The target is a type II toxin-antitoxin system VapC family toxin from Endozoicomonadaceae, or possibly one domain of it.

Target sequence: MAQRRASMMANKGIKAAVIDTMVFAYGLLNETDFAEDSLTTIARTETIHVPDSIRAELTNVLWQWITQKSISVQTGLDVLQDASTLFSRVHPTEHYWREALILACEDKHPAYDTLFIAVAKGQNIPLVTYDKKLLKKYPDIAIRPDVYIRTL

Starting binder sequence: DDEFRELVRAYREASRELAKRGASDEVRRRLRRIGIRFLRYLAKDDSEESRELAKRLARILRKIAKSKKKDPKDAVAALERFFREVLRRFRRR

All structures and effects on binding described here come from computation, and none has been tested in the lab.

## Variant 1

Isoleucine in place of Ala58, in the binder's third helix, is predicted to be helpful. Alanine makes no lasting contact, whereas isoleucine reaches the target's Glu36, and the binder settles into a new position. The larger side chain probably fills space against the nonpolar stem of the glutamate. This becomes the best design so far.

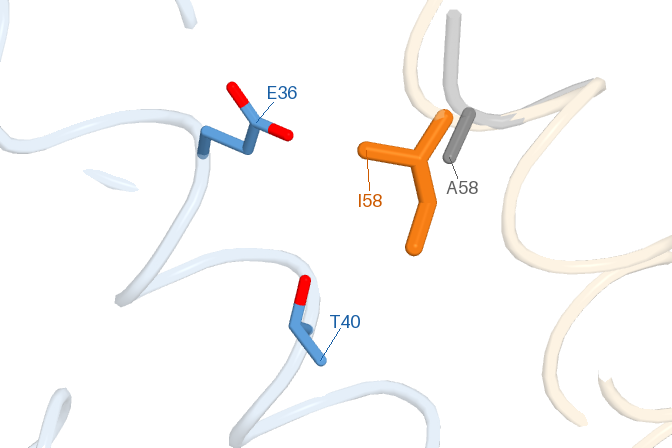
Isoleucine in place of Ala58 near target Glu36 and Thr40, with the old side chain gray, the new one orange and target residues blue. Here and below, any dashes link polar atoms that lie close in one sampled model; the text counts only contacts that most of the models share.

## Variant 2

With phenylalanine in place of Arg40 and arginine in place of Leu61, the binder is predicted to bind more tightly. Arg40, in the second helix, hydrogen-bonds to the target backbone at Ile42, Thr45 and Glu46. Phenylalanine gives up those bonds and lies against target Leu39, Ile42, Ala43 and Leu86, a nonpolar patch that suits a ring.

In the third helix, Arg61 rests against target Asn30, which leucine only grazes. The binder also moves, bringing its Arg29 against target Gln74 and Thr75. Both edits are kept, though this comparison cannot divide the credit.

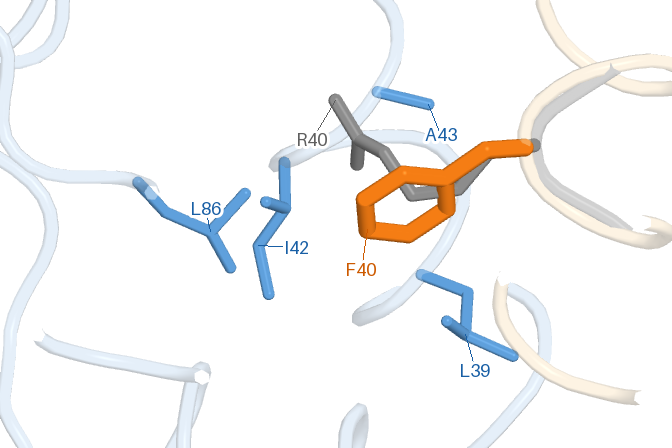
Phenylalanine in place of Arg40 by target Leu39, Ile42, Ala43 and Leu86, with the old binder overlaid on the new pose.

## Variant 3

Tyrosine in place of Phe40, glycine in place of Ala43 and aspartate in place of Arg62 leave the design far behind in the prediction. No reliable complex emerges, so the new contacts are unknown. Tyrosine may bring a hydroxyl into the nonpolar patch, while Asp62 puts negative charge near target Glu31 and Asp33. Binder Ala43 has only faint contacts to lose. None of the edits is kept.

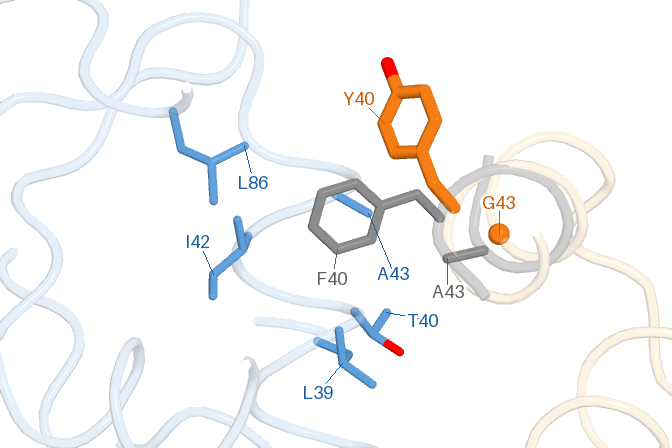
Tyrosine in place of Phe40 and glycine in place of Ala43, overlaid on the earlier pose near target Leu39, Thr40, Ile42, Ala43 and Leu86.

## Variant 4

Valine in place of Arg29, lysine in place of Arg33 and proline in place of Ile58 are together predicted to be very harmful. The binding arrangement becomes too uncertain to read. In the best design so far, both second-helix arginines form salt bridges with target Asp78, and Arg33 also pairs with Asp82. Valine removes a charge facing this acidic patch, while lysine retains one. Proline, which lacks a backbone NH, may also distort the third helix. The edits are dropped.

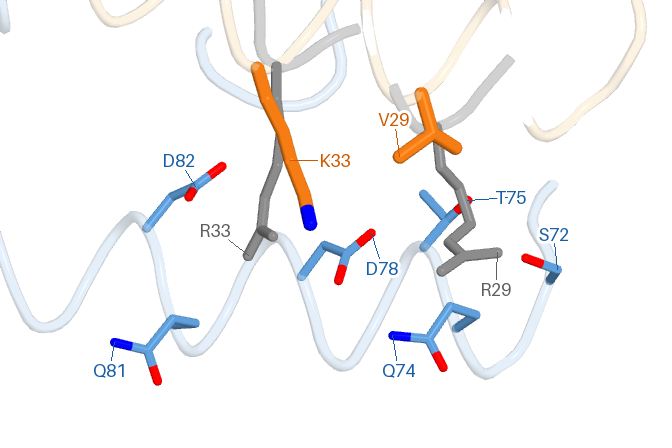
Valine in place of Arg29 and lysine in place of Arg33, near target Gln74, Thr75, Asp78, Gln81 and Asp82.

## Variant 5

Glutamine in place of Arg29, tyrosine in place of Arg32 and tryptophan in place of Phe40 give a design predicted to bind much more weakly. It cannot be placed on the target with confidence. Neutral side chains cannot reproduce the salt bridges from binder Arg29 to target Asp78 and from binder Arg32 to target Asp82. Tryptophan may also be too bulky for the phenylalanine's site. The best design so far stands.

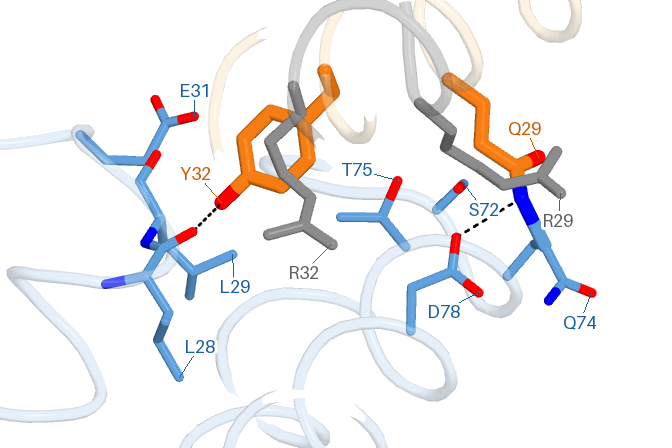
Glutamine in place of Arg29 and tyrosine in place of Arg32, near target Leu28, Gln74, Thr75 and Asp78.

## Variant 6

Phenylalanine in place of Arg32, tyrosine in place of Phe40 and glutamine in place of Arg51 come out far behind in the prediction, again without a trustworthy complex. Binder Arg51 only brushes target Glu36, so the other positions are likelier causes. Phe32 can replace neither the arginine's salt bridge to target Asp82 nor its hydrogen bond to the Leu28 backbone. Tyr40 has now accompanied large setbacks twice, though never as the sole edit. Nothing is carried forward.

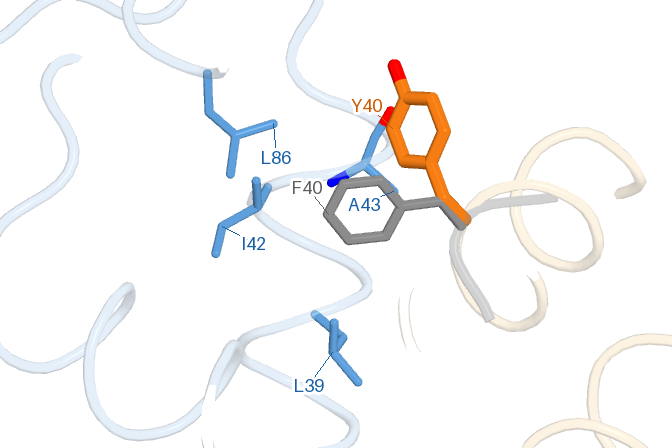
Tyrosine in place of Phe40, overlaid on the earlier pose by target Leu39, Ile42, Ala43 and Leu86.

## Variant 7

Arginine in place of Phe40, proline in place of Ile58 and glutamate in place of Ala77 are predicted to be strongly harmful as a set. The binder shifts, and its Arg40 hydrogen-bonds to the target backbone at Ile42 and Thr45. Pro58 still meets target Glu36, and position 77, in the fourth helix, stays clear of the target. These contacts hardly explain so large a drop, but proline straining the third helix could. The variant is set aside.

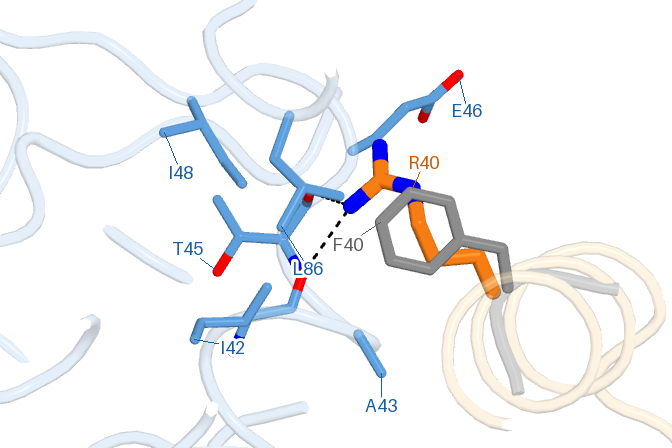
Arginine in place of Phe40 near target Ile42, Ala43, Thr45, Glu46 and Leu86, with the old binder overlaid on the new pose.

## Variant 8

On its own, arginine in place of Phe40 is predicted to be harmless, with no real gain. It exchanges much of the ring's nonpolar contact for hydrogen bonds to the target backbone at Ile42, Thr45 and Glu46, apparently an even trade. This suggests that Arg61 supplies the gain in variant 2, and that Pro58 or Glu77 causes the loss in variant 7. Phe40 stays in the best design so far.

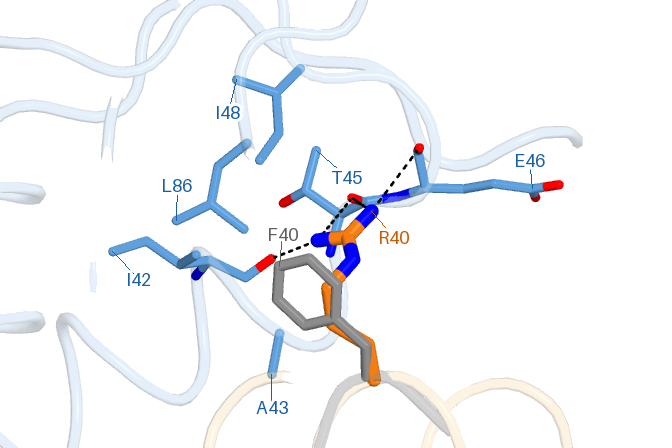
Arginine in place of Phe40 beside target Ile42, Ala43, Thr45 and Glu46, with the old binder overlaid on the new pose.

## Variant 9

Phenylalanine in place of Leu18, proline in place of Arg33 and arginine in place of Phe40 come out about level in the prediction. Position 18, in the first helix, does not engage the target, and Arg40 makes its familiar backbone bonds. Pro33 gives up the salt bridges to target Asp78 and Asp82 and the hydrogen bond to Gln81. Binder Arg33 therefore seems dispensable here, perhaps because Arg29 and Arg32 still face the acidic patch. These edits are not adopted.

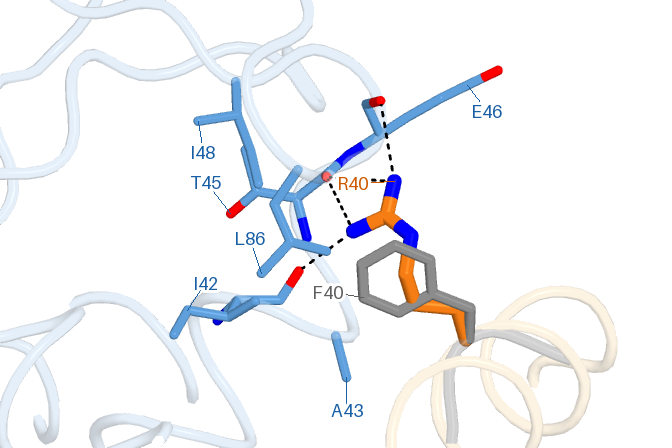
Arginine in place of Phe40 near target Ile42, Ala43, Thr45 and Glu46, the old binder superimposed on the new pose.

## Variant 10

Arginine in place of Lys20, leucine in place of Ile36 and leucine in place of Ala54 come out ahead in the prediction. Position 20 stays off the interface. In the second helix, Leu36 keeps isoleucine's contact with target Leu28 but exchanges target Leu39 for Asp82. In the third, Leu54 just reaches target Glu36 and Thr40, which alanine does not.

The backbone at binder Ala43 and Asp45 also gains hydrogen bonds to target Arg44. A closer overall fit may explain the gain, though no single edit can be credited. All three are carried forward.

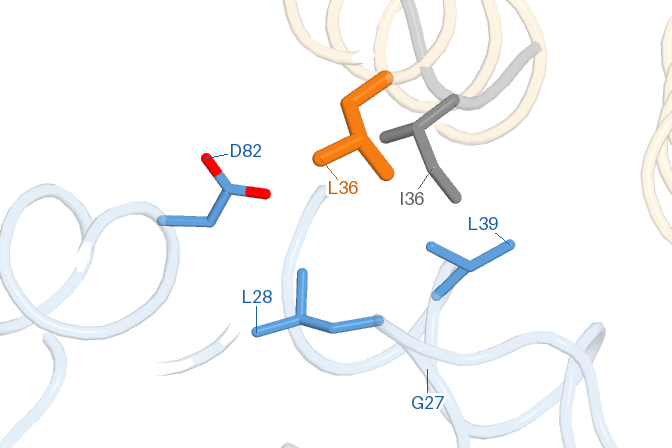
Leucine in place of Ile36, near target Gly27, Leu28, Leu39 and Asp82.

## Variant 11

Arginine in place of Phe40, glycine in place of Ala43 and arginine in place of Glu52 yield a binder predicted to bind more tightly. Arg40 bonds to the target backbone at Ile42, Thr45 and Glu46 while lying along Ile42 and Leu86. Gly43 loses the backbone bond to target Arg44, and Arg52 makes no lasting contact.

The binder repositions, so that its Arg32 gains a salt bridge to target Asp78 and its Leu36 reaches target Leu86. Since Arg40 alone is neutral in variant 8, the benefit probably depends on the other edits or those from variant 10. This is now the best design so far.

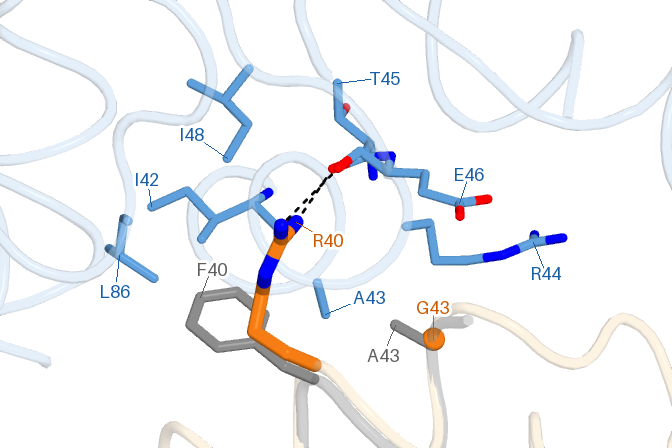
Arginine in place of Phe40 and glycine in place of Ala43 near target Ile42, Arg44, Thr45, Glu46 and Leu86, with the old binder overlaid on the new pose.

## Variant 12

Histidine in place of Arg32, asparagine in place of Arg40 and histidine in place of Ala65 are predicted to be very harmful together. His32, shorter and mostly uncharged, loses the salt bridges to target Asp78 and Asp82. Asn40 seems too short to reach the target backbone and only skims Ala43 and Leu86. A new hydrogen bond from His65 to target Glu31 and a salt bridge from binder Arg33 to Asp82 evidently do not compensate. The edits are discarded.

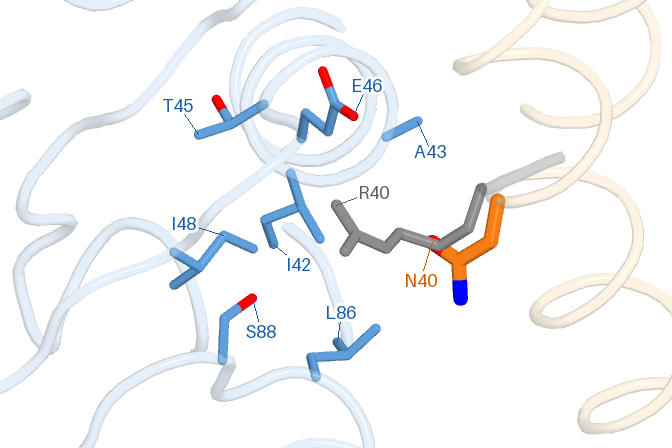
Asparagine in place of Arg40, near target Ile42, Ala43, Thr45, Glu46 and Leu86.

## Variant 13

With alanine in place of Leu18 and arginine in place of Lys63, the design falls behind in the prediction. Neither position holds a contact with the target before or after, so the interface offers no explanation. Position 18 accepts phenylalanine in variant 9, which hints that the binder's own fold needs a large nonpolar residue there. Neither edit is kept.

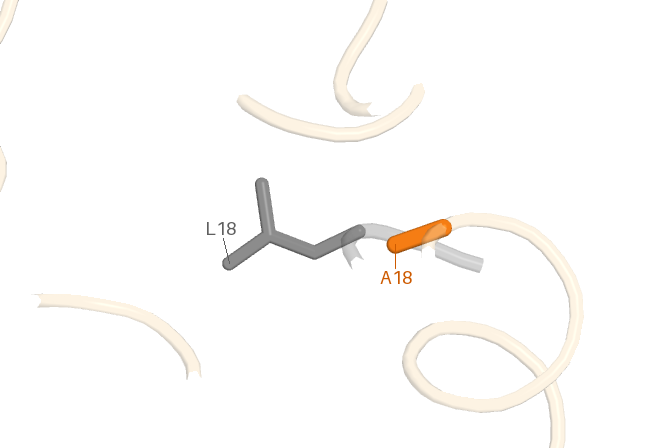
Alanine in place of Leu18, with the old binder overlaid on the new pose and no target residue close enough to draw.

## Variant 14

Arginine in place of Lys66 and aspartate in place of Arg81 are predicted to be harmless but bring no advantage. These positions, in the third and fourth helices, have no persistent contact with the target, which may be why even a charge reversal is tolerated. The best design so far is unchanged.

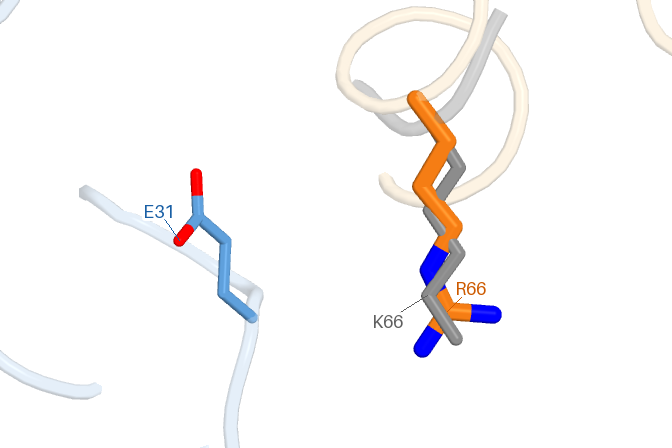
Arginine in place of Lys66, with target Glu31 nearby.

## Variant 15

Phenylalanine in place of Lys44, histidine in place of Ile58 and tyrosine in place of Arg61 put the design far behind in the prediction. No dependable complex is available to inspect. Ile58 by now nestles against target Glu36, Leu39 and Thr40, where a flat, polar histidine may fit poorly. Lys44 and Arg61 make only light contact, although variant 8 suggests that Arg61 matters. All three edits are left out.

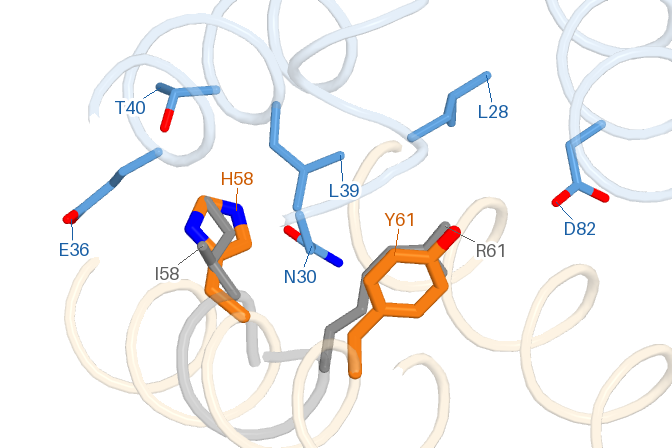
Histidine in place of Ile58 and tyrosine in place of Arg61, near target Leu28, Asn30, Glu36, Leu39 and Thr40.

## Variant 16

Glutamate in place of Arg29, leucine in place of Arg32 and leucine in place of Ile58 give a variant predicted to bind far more weakly. Glu29 sets a negative charge beside target Asp78, and Leu32 loses the salt bridges to Asp78 and Asp82. Leu58 keeps target Glu36 and Leu39 but loses Thr40. The charge mismatch is the likeliest cause, even though binder Arg33 picks up a salt bridge to Asp82. The edits are not retained.

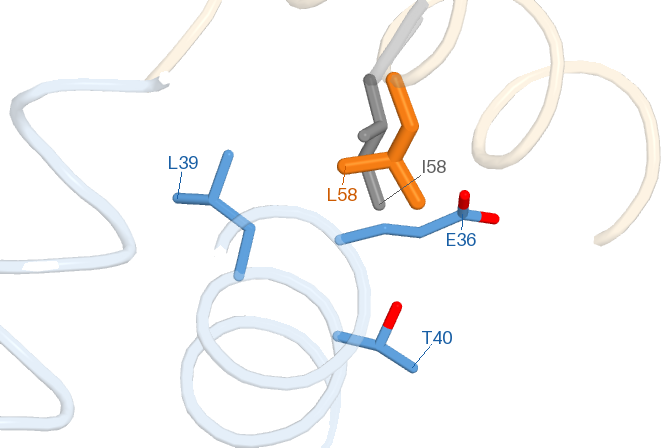
Leucine in place of Ile58, near target Glu36, Leu39 and Thr40.

## The resulting design

Variant 11 is the best overall, with a confidently modelled interface, and is predicted to bind far more tightly than the start. It carries Arg20, Leu36, Gly43, Arg52, Leu54, Ile58 and Arg61, with position 40 back at its original arginine.

Final sequence: DDEFRELVRAYREASRELARRGASDEVRRRLRRIGLRFLRYLGKDDSEESRRLLKRLIRIRRKIAKSKKKDPKDAVAALERFFREVLRRFRRR

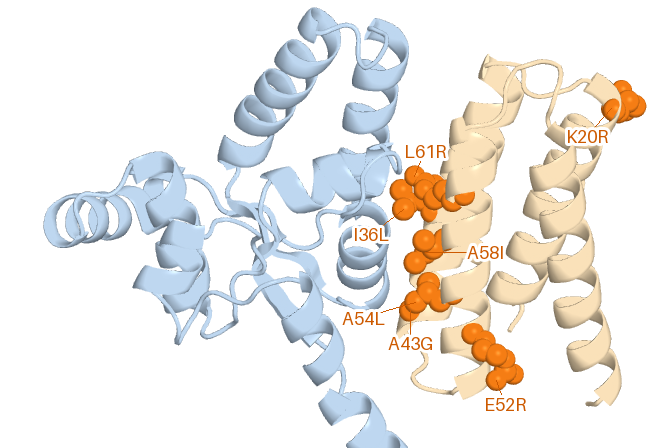
The final complex, with the target pale blue, the binder pale orange and side chains that differ from the start as orange spheres.

## What this target wants

The predictions favor positive charge on the binder's second helix, facing target Asp78 and Asp82. Arg32 forms the salt bridges, with Arg29 alongside, while Arg33 appears more replaceable. Position 40 does well with arginine, which reaches the target backbone at Ile42, Thr45 and Glu46, or with phenylalanine on the adjoining nonpolar patch.

Aliphatic side chains suit the middle of the interface. Binder Leu36 meets target Leu28, Asp82 and Leu86, and binder Leu39 meets the target's own Leu39. Binder Leu54 lies against target Ala43 and Arg44, and Ile58 against target Glu36, Leu39 and Thr40. At the edges, binder Asp46 pairs with target Arg44 and binder Arg62 bonds to the backbone of target Thr32. Arg61 also seems worth keeping, despite its light contact.

The predictions disfavor removing the positive charge at 29 or 32, placing tyrosine, tryptophan or asparagine at 40, putting proline or histidine at 58, and shrinking Leu18. Each of these was tried only alongside other edits, so the individual warnings remain inferences.